Client: What surface does this minibinder cover on bacterial 8-oxo-dGTP diphosphatase?

Target: MINVTAAIILHNNRVLATRRAPQKHMGGYWEFPGGKIELGETPEQSLARELQEELGITVRVGEHFFSNKHNYGDKQIMLMSYLCTWGTGELILNDHDAIQWCSAQELASLRWAPADIPIVHALQNAMANIDTSPQTP

Starting binder: NNPDLLIMDEPTRQRIVAKVRQAAERMRRQGKSPAQTREAVRPLHAIARVMAEQSNATPAEREEFYRRLAQ

Folding the sequences together gives this model.
């Protein structure tokens, strides 16, 4: 079992999605940014390190949101997502080739990495139940 | 006036609390245990807290909102 963190970065009722660079494993797939927890790290420390390395930003890591156990056949991961809020910095894409700030509805239009899909569904459901503002077109 | 702040007035907070309570109530009516209900609604509480934190709500309004969510 490999413990992997993912950041659900919420800003203005939108969530940050990032697309893996084409040369990487699963290139072209969208994911929540994050990575493997290194020995001796808490999940919060792992996310802070990964977000600085991958995106050049500092965030405040908040509550655990949703975890998904995913089987890649030859390995299993525990993908643990945490709600994060923007701290400082400007986005610099060191490992990704695209970003998108998605509303709950827009999340469904992206080609997500398989491990992230259950988290996307949990997030869409939570955002739909919380966003009760009648935004009549 | 912070342009990055969500507008979350009292009617909006009341609607969110009602939605979370409705979700919990649906679970209870389906025979879910209190533990199953708490786990099912926990992501809603977490999202609601972040939204309130990023909103124009005052600290006192946020604390009252969190208290209502926990009921």
């Amino acid at each position: 079992m490999i413990n992997v963190t993912a950041a659900i970065i919420l800003h203005n009722n939108r969530v940050l999605a990032t697309r893996r660079a084409p040369q990487k494993h699963m290139g072209g797939y969208w994911e929540f940014p994050g990575g493997k927890i290194e020995l001796g790290e808490t999940p919060e420390q792992s996310l802070a390190r990964e977000l600085q390395e991958e995106l050049g930003i500092t965030v405040r890591v908040g509550e655990h949101f949703f975890s998904n156990k995913h089987n890649y056949g030859d390995k299993q991961i525990m993908l643990m997502s945490y709600l994060c809020t923007w701290g400082t910095g400007e986005l610099i894409l060191n490992d990704h080739d695209a970003i998108q700030w998605c509303s709950a509805q827009e999340l469904a239009s992206l080609r997500w990495a398989p491990a992230d899909i259950p988290i996307v569904h949990a997030l869409q459901n939570a955002m739909a139940n919380i966003d009760t503002s009648p935004q009549t077109p | 006036n912070n342009p990055d702040l969500l507008i979350m007035d009292e009617p909006t907070r009341q609607r969110i609390v009602a939605k979370v309570r409705q979700a919990a109530e649906r679970m209870r009516r389906q025979g879910k245990s209190p533990a199953q209900t708490r786990e099912a609604v926990r992501p809603l509480h977490a999202i609601a807290r972040v939204m309130a934190e990023q909103s124009n709500a005052t600290p006192a309004e946020r604390e009252e909102f969190y208290r209502r969510l926990a009921q």

Consultant: It covers a hydrophobic patch formed by target Leu10, Phe65 and Leu83 on strands and Ala126 and Ile130 on a helix, bordered by Arg60 and Glu63. The binder's second helix makes most of the contacts. All structures and binding effects here are computed, with none tested experimentally.

Client: What if binder aspartate 4 goes to asparagine, leucine 5 to lysine and arginine 15 to leucine?

Consultant: The originals touch target His11, Asn12 (faintly) and Pro134, respectively. Predicted affinity holds level. Binder Leu15 meets target Thr132 while the opening loop loosens its contacts, suggesting they matter little.

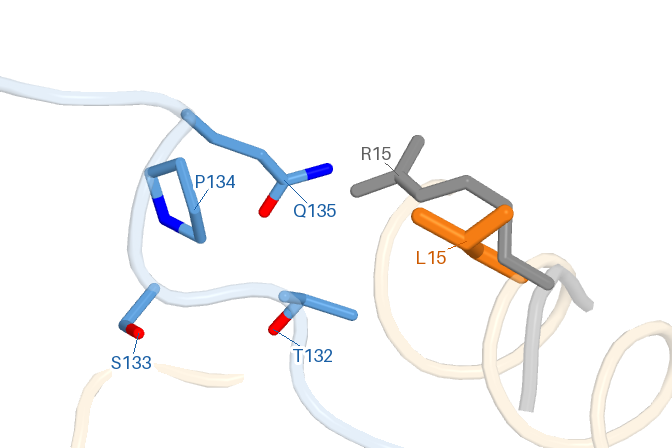
Arginine 15 (gray) to leucine (orange), with target Thr132 and Pro134 (blue). Only one of the repeated predictions is pictured each time, with dashes for its possible hydrogen bonds; the text counts only contacts that most of the models share.

Client: Threonine 12 to asparagine, lysine 19 to tyrosine and alanine 48 to serine?

Consultant: Threonine grazes target Thr132, lysine meets Asn129, and alanine meets Ile130. Predicted affinity is essentially unchanged. Tyrosine keeps lysine's partner, and the other two lose contacts that seem dispensable.

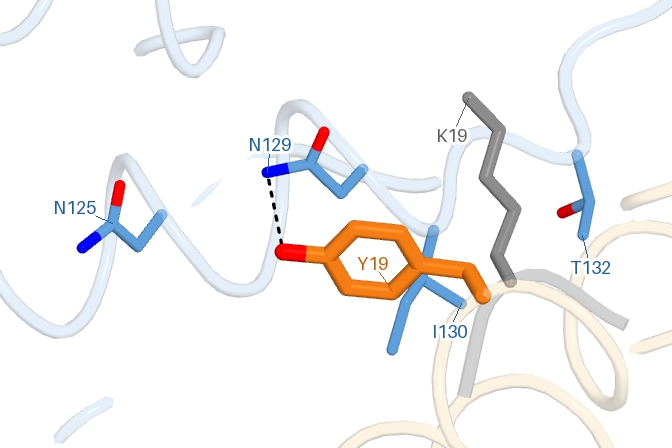
Lysine 19 to tyrosine, near target Asn129.

Client: Aspartate 4 to phenylalanine and arginine 26 to isoleucine?

Consultant: Aspartate rests on target His11, and the first-helix arginine brushes Asn129. This design leaves predicted affinity about the same. Neither replacement finds a lasting partner, so the added hydrophobic surface probably goes unused.

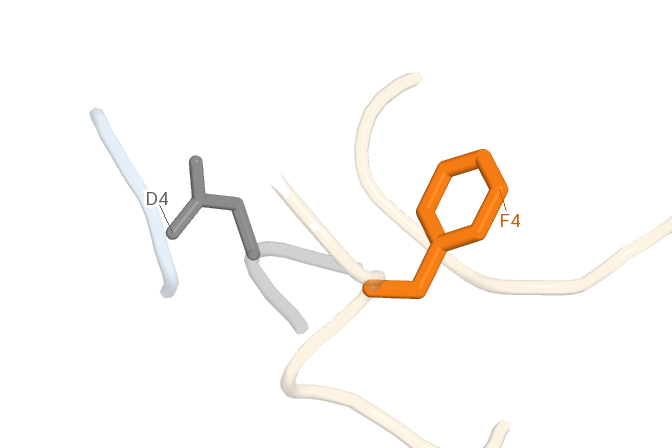
Aspartate 4 to phenylalanine, with the old binder overlaid on the new pose and no target residue nearby.

Client: Arginine 15 to glutamate, alanine 46 to histidine and glutamate 53 to tyrosine?

Consultant: Arginine touches target Pro134, while on the second helix alanine meets Glu63 and glutamate forms a salt bridge with Arg60. Predicted affinity decreases sharply. No reliable binding arrangement emerges, so crowding by histidine and a missing salt bridge are only possible explanations.

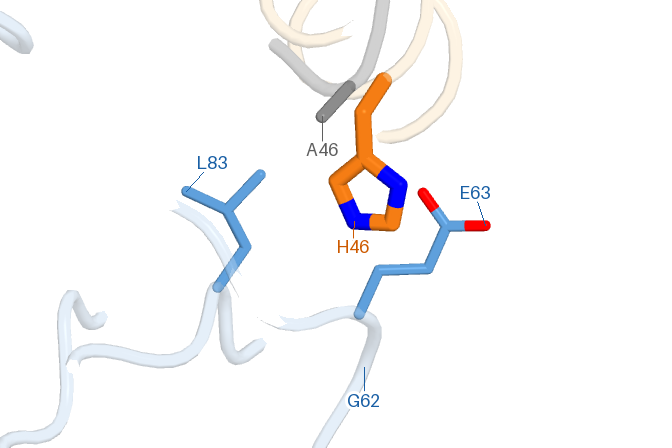
Alanine 46 to histidine, near target Glu63 and Leu83.

Client: Leucine 5 to phenylalanine, arginine 15 to tryptophan and lysine 19 to histidine?

Consultant: Leucine skims target Asn12, arginine meets Pro134, and lysine meets Asn129. Here predicted affinity decreases. Tryptophan lies against target Ile130 and Asp131, and the other two keep their partners, but binder Leu6 leaves target Asn12. The added bulk may disturb the loop's fit.

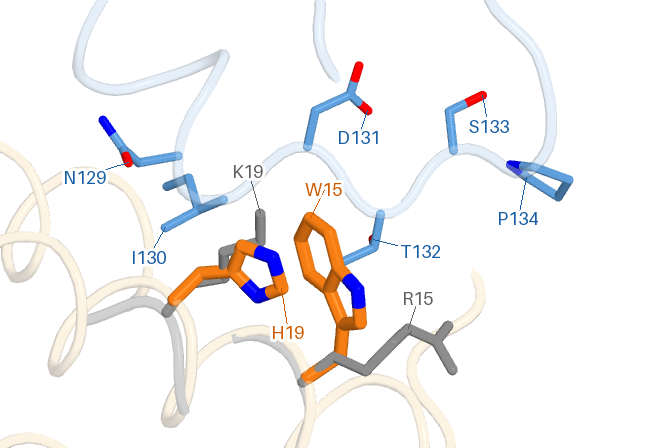
Arginine 15 to tryptophan and lysine 19 to histidine, along target Asn129 through Pro134.

Client: Threonine 12 to leucine, isoleucine 47 to glutamate and glutamine 54 to serine?

Consultant: Threonine grazes target Thr132, isoleucine nestles among Phe65, Leu83, Ala126 and Ile130, and glutamine hydrogen-bonds to Leu10's backbone. There is a large decrease in predicted affinity, and the binder cannot be placed with confidence. Burying a charge in the hydrophobic patch is a likely cause, though serine may also be too short for the hydrogen bond.

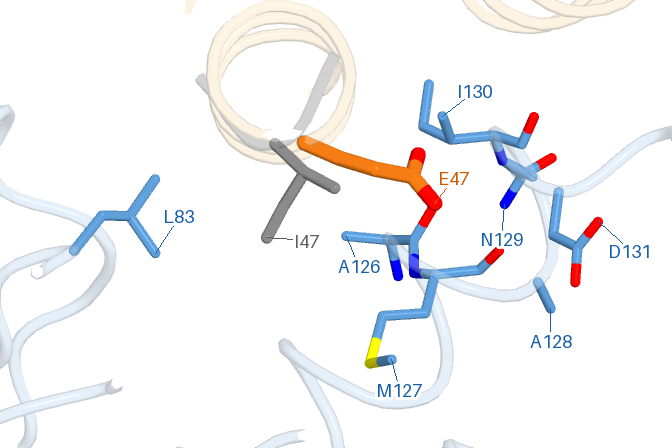
Isoleucine 47 to glutamate, overlaid on the earlier pose near target Leu83, Ala126 and Ile130.

Client: Isoleucine 7 to valine and valine 50 to methionine?

Consultant: The loop isoleucine has no stable partner, and the second-helix valine sits on target Leu10 and Leu83. Predicted affinity increases, making this the running best. Methionine keeps both leucines, binder Val7 brushes target Thr132, and binder Arg49 settles against target Glu63. A longer, flexible side chain may fit the patch better, but neither substitution is tested alone.

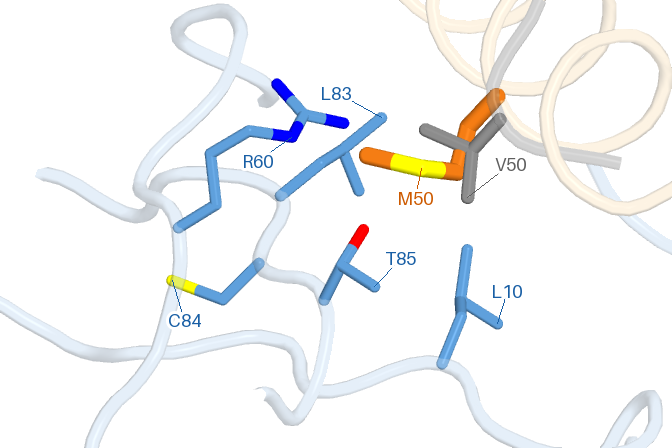
Valine 50 to methionine, near target Leu10 and Leu83.

Client: Arginine 49 to leucine and methionine 50 to glutamate?

Consultant: Arginine forms a salt bridge with target Glu63, and methionine covers the two leucines. Predicted affinity decreases steeply. Leucine still touches target Glu63, without charge pairing. Glutamate bonds with target Arg60 and Thr85, but binder Glu53 loses its bridge. The new bonds probably cannot repay two lost bridges and a charge lying against leucines.

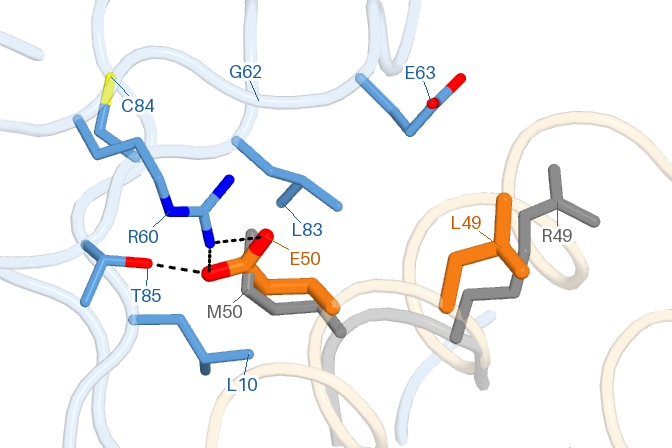
Methionine 50 to glutamate and arginine 49 to leucine, near target Arg60, Glu63 and Leu83.

Client: Alanine 23 to glutamine, proline 43 to arginine and leucine 44 to methionine?

Consultant: Alanine lacks a regular partner, proline touches target Phe65, and leucine touches Ala126 and Asn129. An increase in predicted affinity makes this the running best. Glutamine reaches target Asn129, arginine spans Phe65 and Phe66, and methionine keeps leucine's partners. Binder Gln54 adds a hydrogen bond to target Asn12's backbone. Wider coverage of the aromatic residues may contribute.

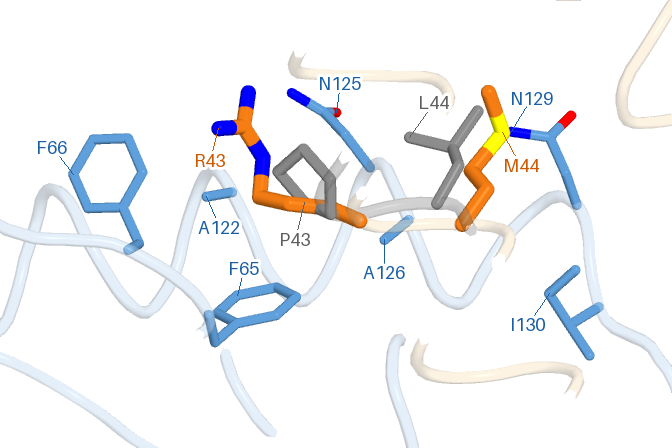
Leucine 44 to methionine and proline 43 to arginine, near target Phe65, Phe66 and Ala126.

Client: Lysine 32 to alanine and methionine 50 back to valine?

Consultant: The loop lysine is off the interface, while methionine now covers target Leu10, Leu83 and Cys84. Predicted affinity hardly moves, so the running best stays. Valine meets target Leu10 and Thr85 and seems adequate here, which cautions against crediting methionine alone for the earlier gain.

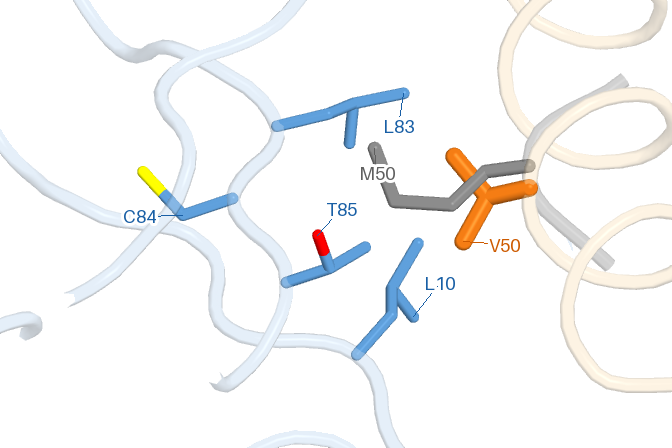
Methionine 50 to valine, near target Leu10 and Thr85.

Client: Glutamine 23 back to alanine, glutamate 25 to arginine and threonine 37 to valine?

Consultant: Of these helical residues, only glutamine consistently touches the target, at Asn129. Predicted affinity increases, and this becomes the running best. Alanine keeps that contact, and binder Lys19 gains target Ile130, Asp131 and Thr132. Arginine and valine stay off the interface, so their contacts do not explain the gain.

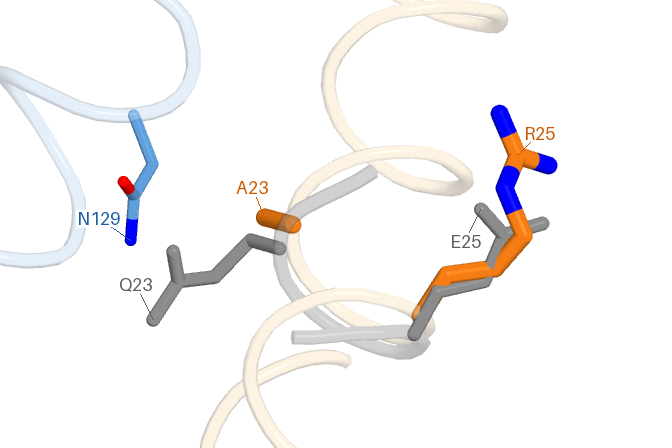
Glutamine 23 to alanine and glutamate 25 to arginine, with target Asn129.

Client: Asparagine 2 to leucine and arginine 49 to glutamine?

Consultant: The loop asparagine grazes target His11, and arginine pairs with Glu63. Predicted affinity decreases greatly. Neither replacement engages the target. Binder Arg42 picks up target Glu63, but apparently cannot make up for the original salt bridge.

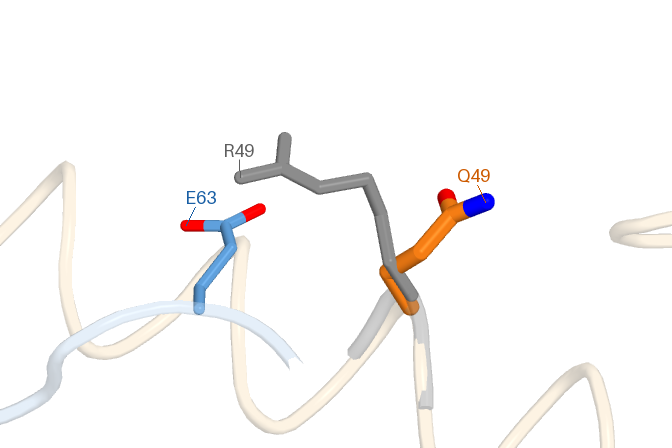
Arginine 49 to glutamine, with target Glu63.

Client: Isoleucine 16 to serine, isoleucine 47 to phenylalanine and alanine 48 to isoleucine?

Consultant: All three touch target Ile130, alanine only lightly, and binder Ile47 also meets target Phe65 and Ala126. The result is a large decrease in predicted affinity. The binder shifts, with all three replacements on target Ile130, serine bonding to Asp131's backbone, and phenylalanine reaching Leu10, Leu83, Leu123 and Met127. Extra central bulk may force a poorer fit despite the new contacts.

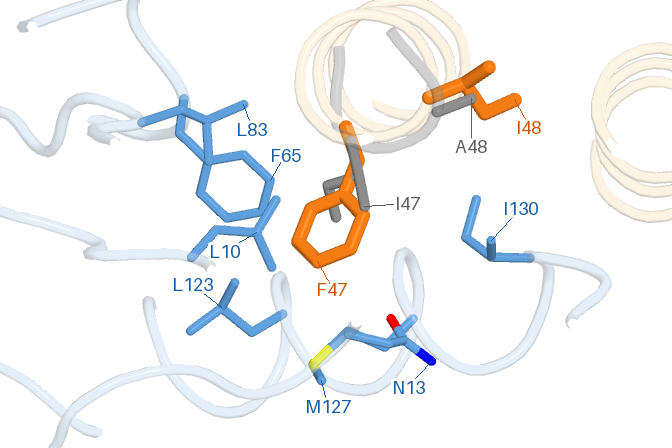
Isoleucine 47 to phenylalanine and alanine 48 to isoleucine, near target Leu83, Met127 and Ile130.

Client: Lysine 19 to arginine, valine 20 to isoleucine and arginine 26 to proline?

Consultant: Lysine lies along target Ile130 through Thr132, valine brushes Ile130, and arginine hydrogen-bonds to Asn129. Predicted affinity decreases markedly. The new arginine bonds to target Asp131's backbone and isoleucine presses on Ile130, but the Asn129 bond disappears and the binder moves. Proline may also distort the first helix.

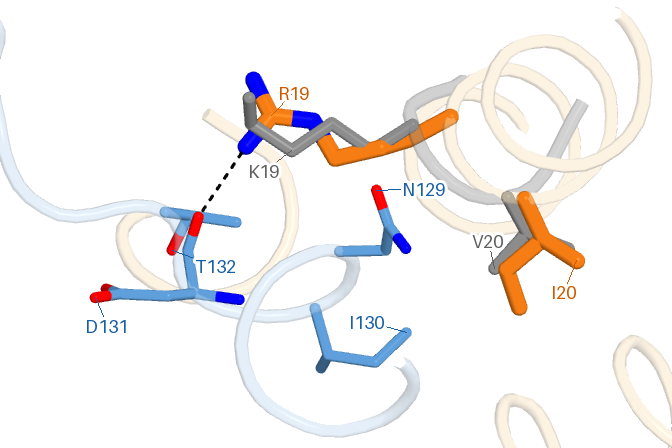
Lysine 19 to arginine and valine 20 to isoleucine, near target Ile130 and Asp131.

Client: Methionine 44 to phenylalanine, alanine 46 to glycine and methionine 50 to leucine?

Consultant: The first methionine covers target Ala126, Asn129 and Ile130, alanine meets Glu63, and the second methionine covers Leu10, Leu83 and Cys84. This design decreases predicted affinity. Phenylalanine trades target Ile130 for Asn125, glycine only skims the surface, and leucine retains just Leu10. Thinner packing and glycine's poor helix-forming tendency could both matter.

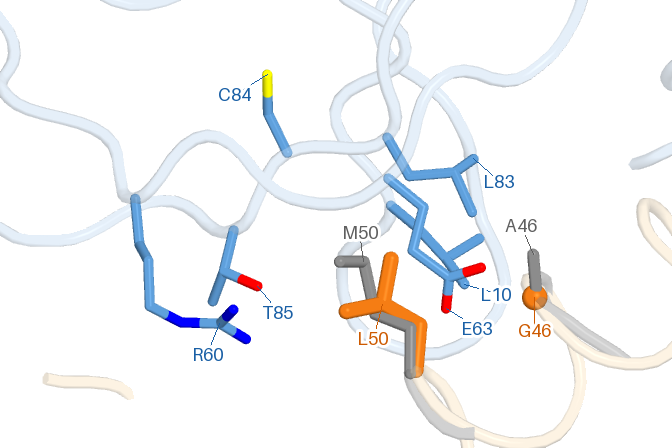
Methionine 50 to leucine and alanine 46 to glycine, near target Leu10, Glu63 and Leu83.

Client: Arginine 15 to glutamine and lysine 19 to asparagine?

Consultant: Arginine grazes target Thr132, and lysine spans Ile130 through Thr132. Predicted affinity stays level, and the running best stands. Glutamine rests on target Thr132 and asparagine hydrogen-bonds to Asp131's backbone, perhaps offsetting the lost packing.

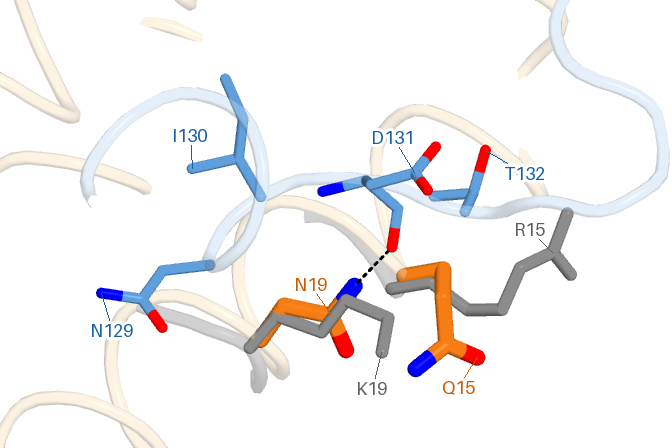
Lysine 19 to asparagine and arginine 15 to glutamine, near target Asp131 and Thr132.

Client: Which design is best overall?

Consultant: This one: NNPDLLVMDEPTRQRIVAKVRQAARRMRRQGKSPAQVREAVRRMHAIARMMAEQSNATPAEREEFYRRLAQ

It carries isoleucine 7 to valine, glutamate 25 to arginine, threonine 37 to valine, proline 43 to arginine, leucine 44 to methionine and valine 50 to methionine. Predicted affinity increases greatly over the start, and the interface is modeled with confidence.

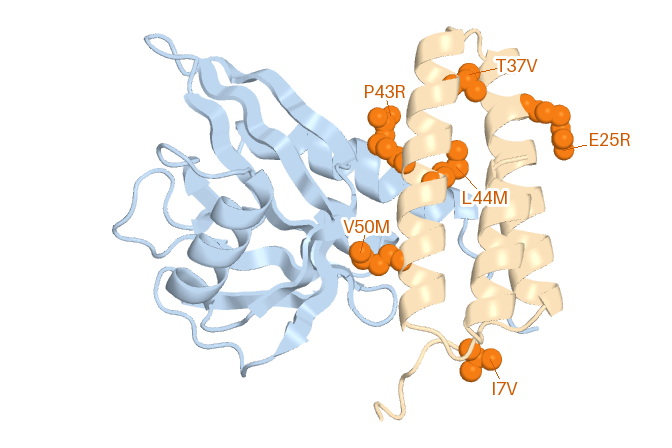
The whole complex, with the target pale blue, the binder pale orange and substituted side chains as orange spheres.

Client: What does this target want from a binder?

Consultant: The substitutions come in groups, so individual roles are inferred. The predictions favor a second helix with nonaromatic hydrophobic side chains on the patch: Met44, Ile47, and methionine or valine at 50, with a small alanine at 46. Around them, binder Arg49 and Glu53 pair with target Glu63 and Arg60, binder Arg43 covers target Phe65 and Phe66, and binder Arg42 and Gln54 hydrogen-bond to the target's backbone. On the first helix, binder Ile16 and Arg26 hold target Ile130 and Asn129, while positions 15 and 19 tolerate some variety. The predictions argue against charge at 47 or 50, extra central bulk, loss of either salt bridge, and adding proline or glycine within the helices.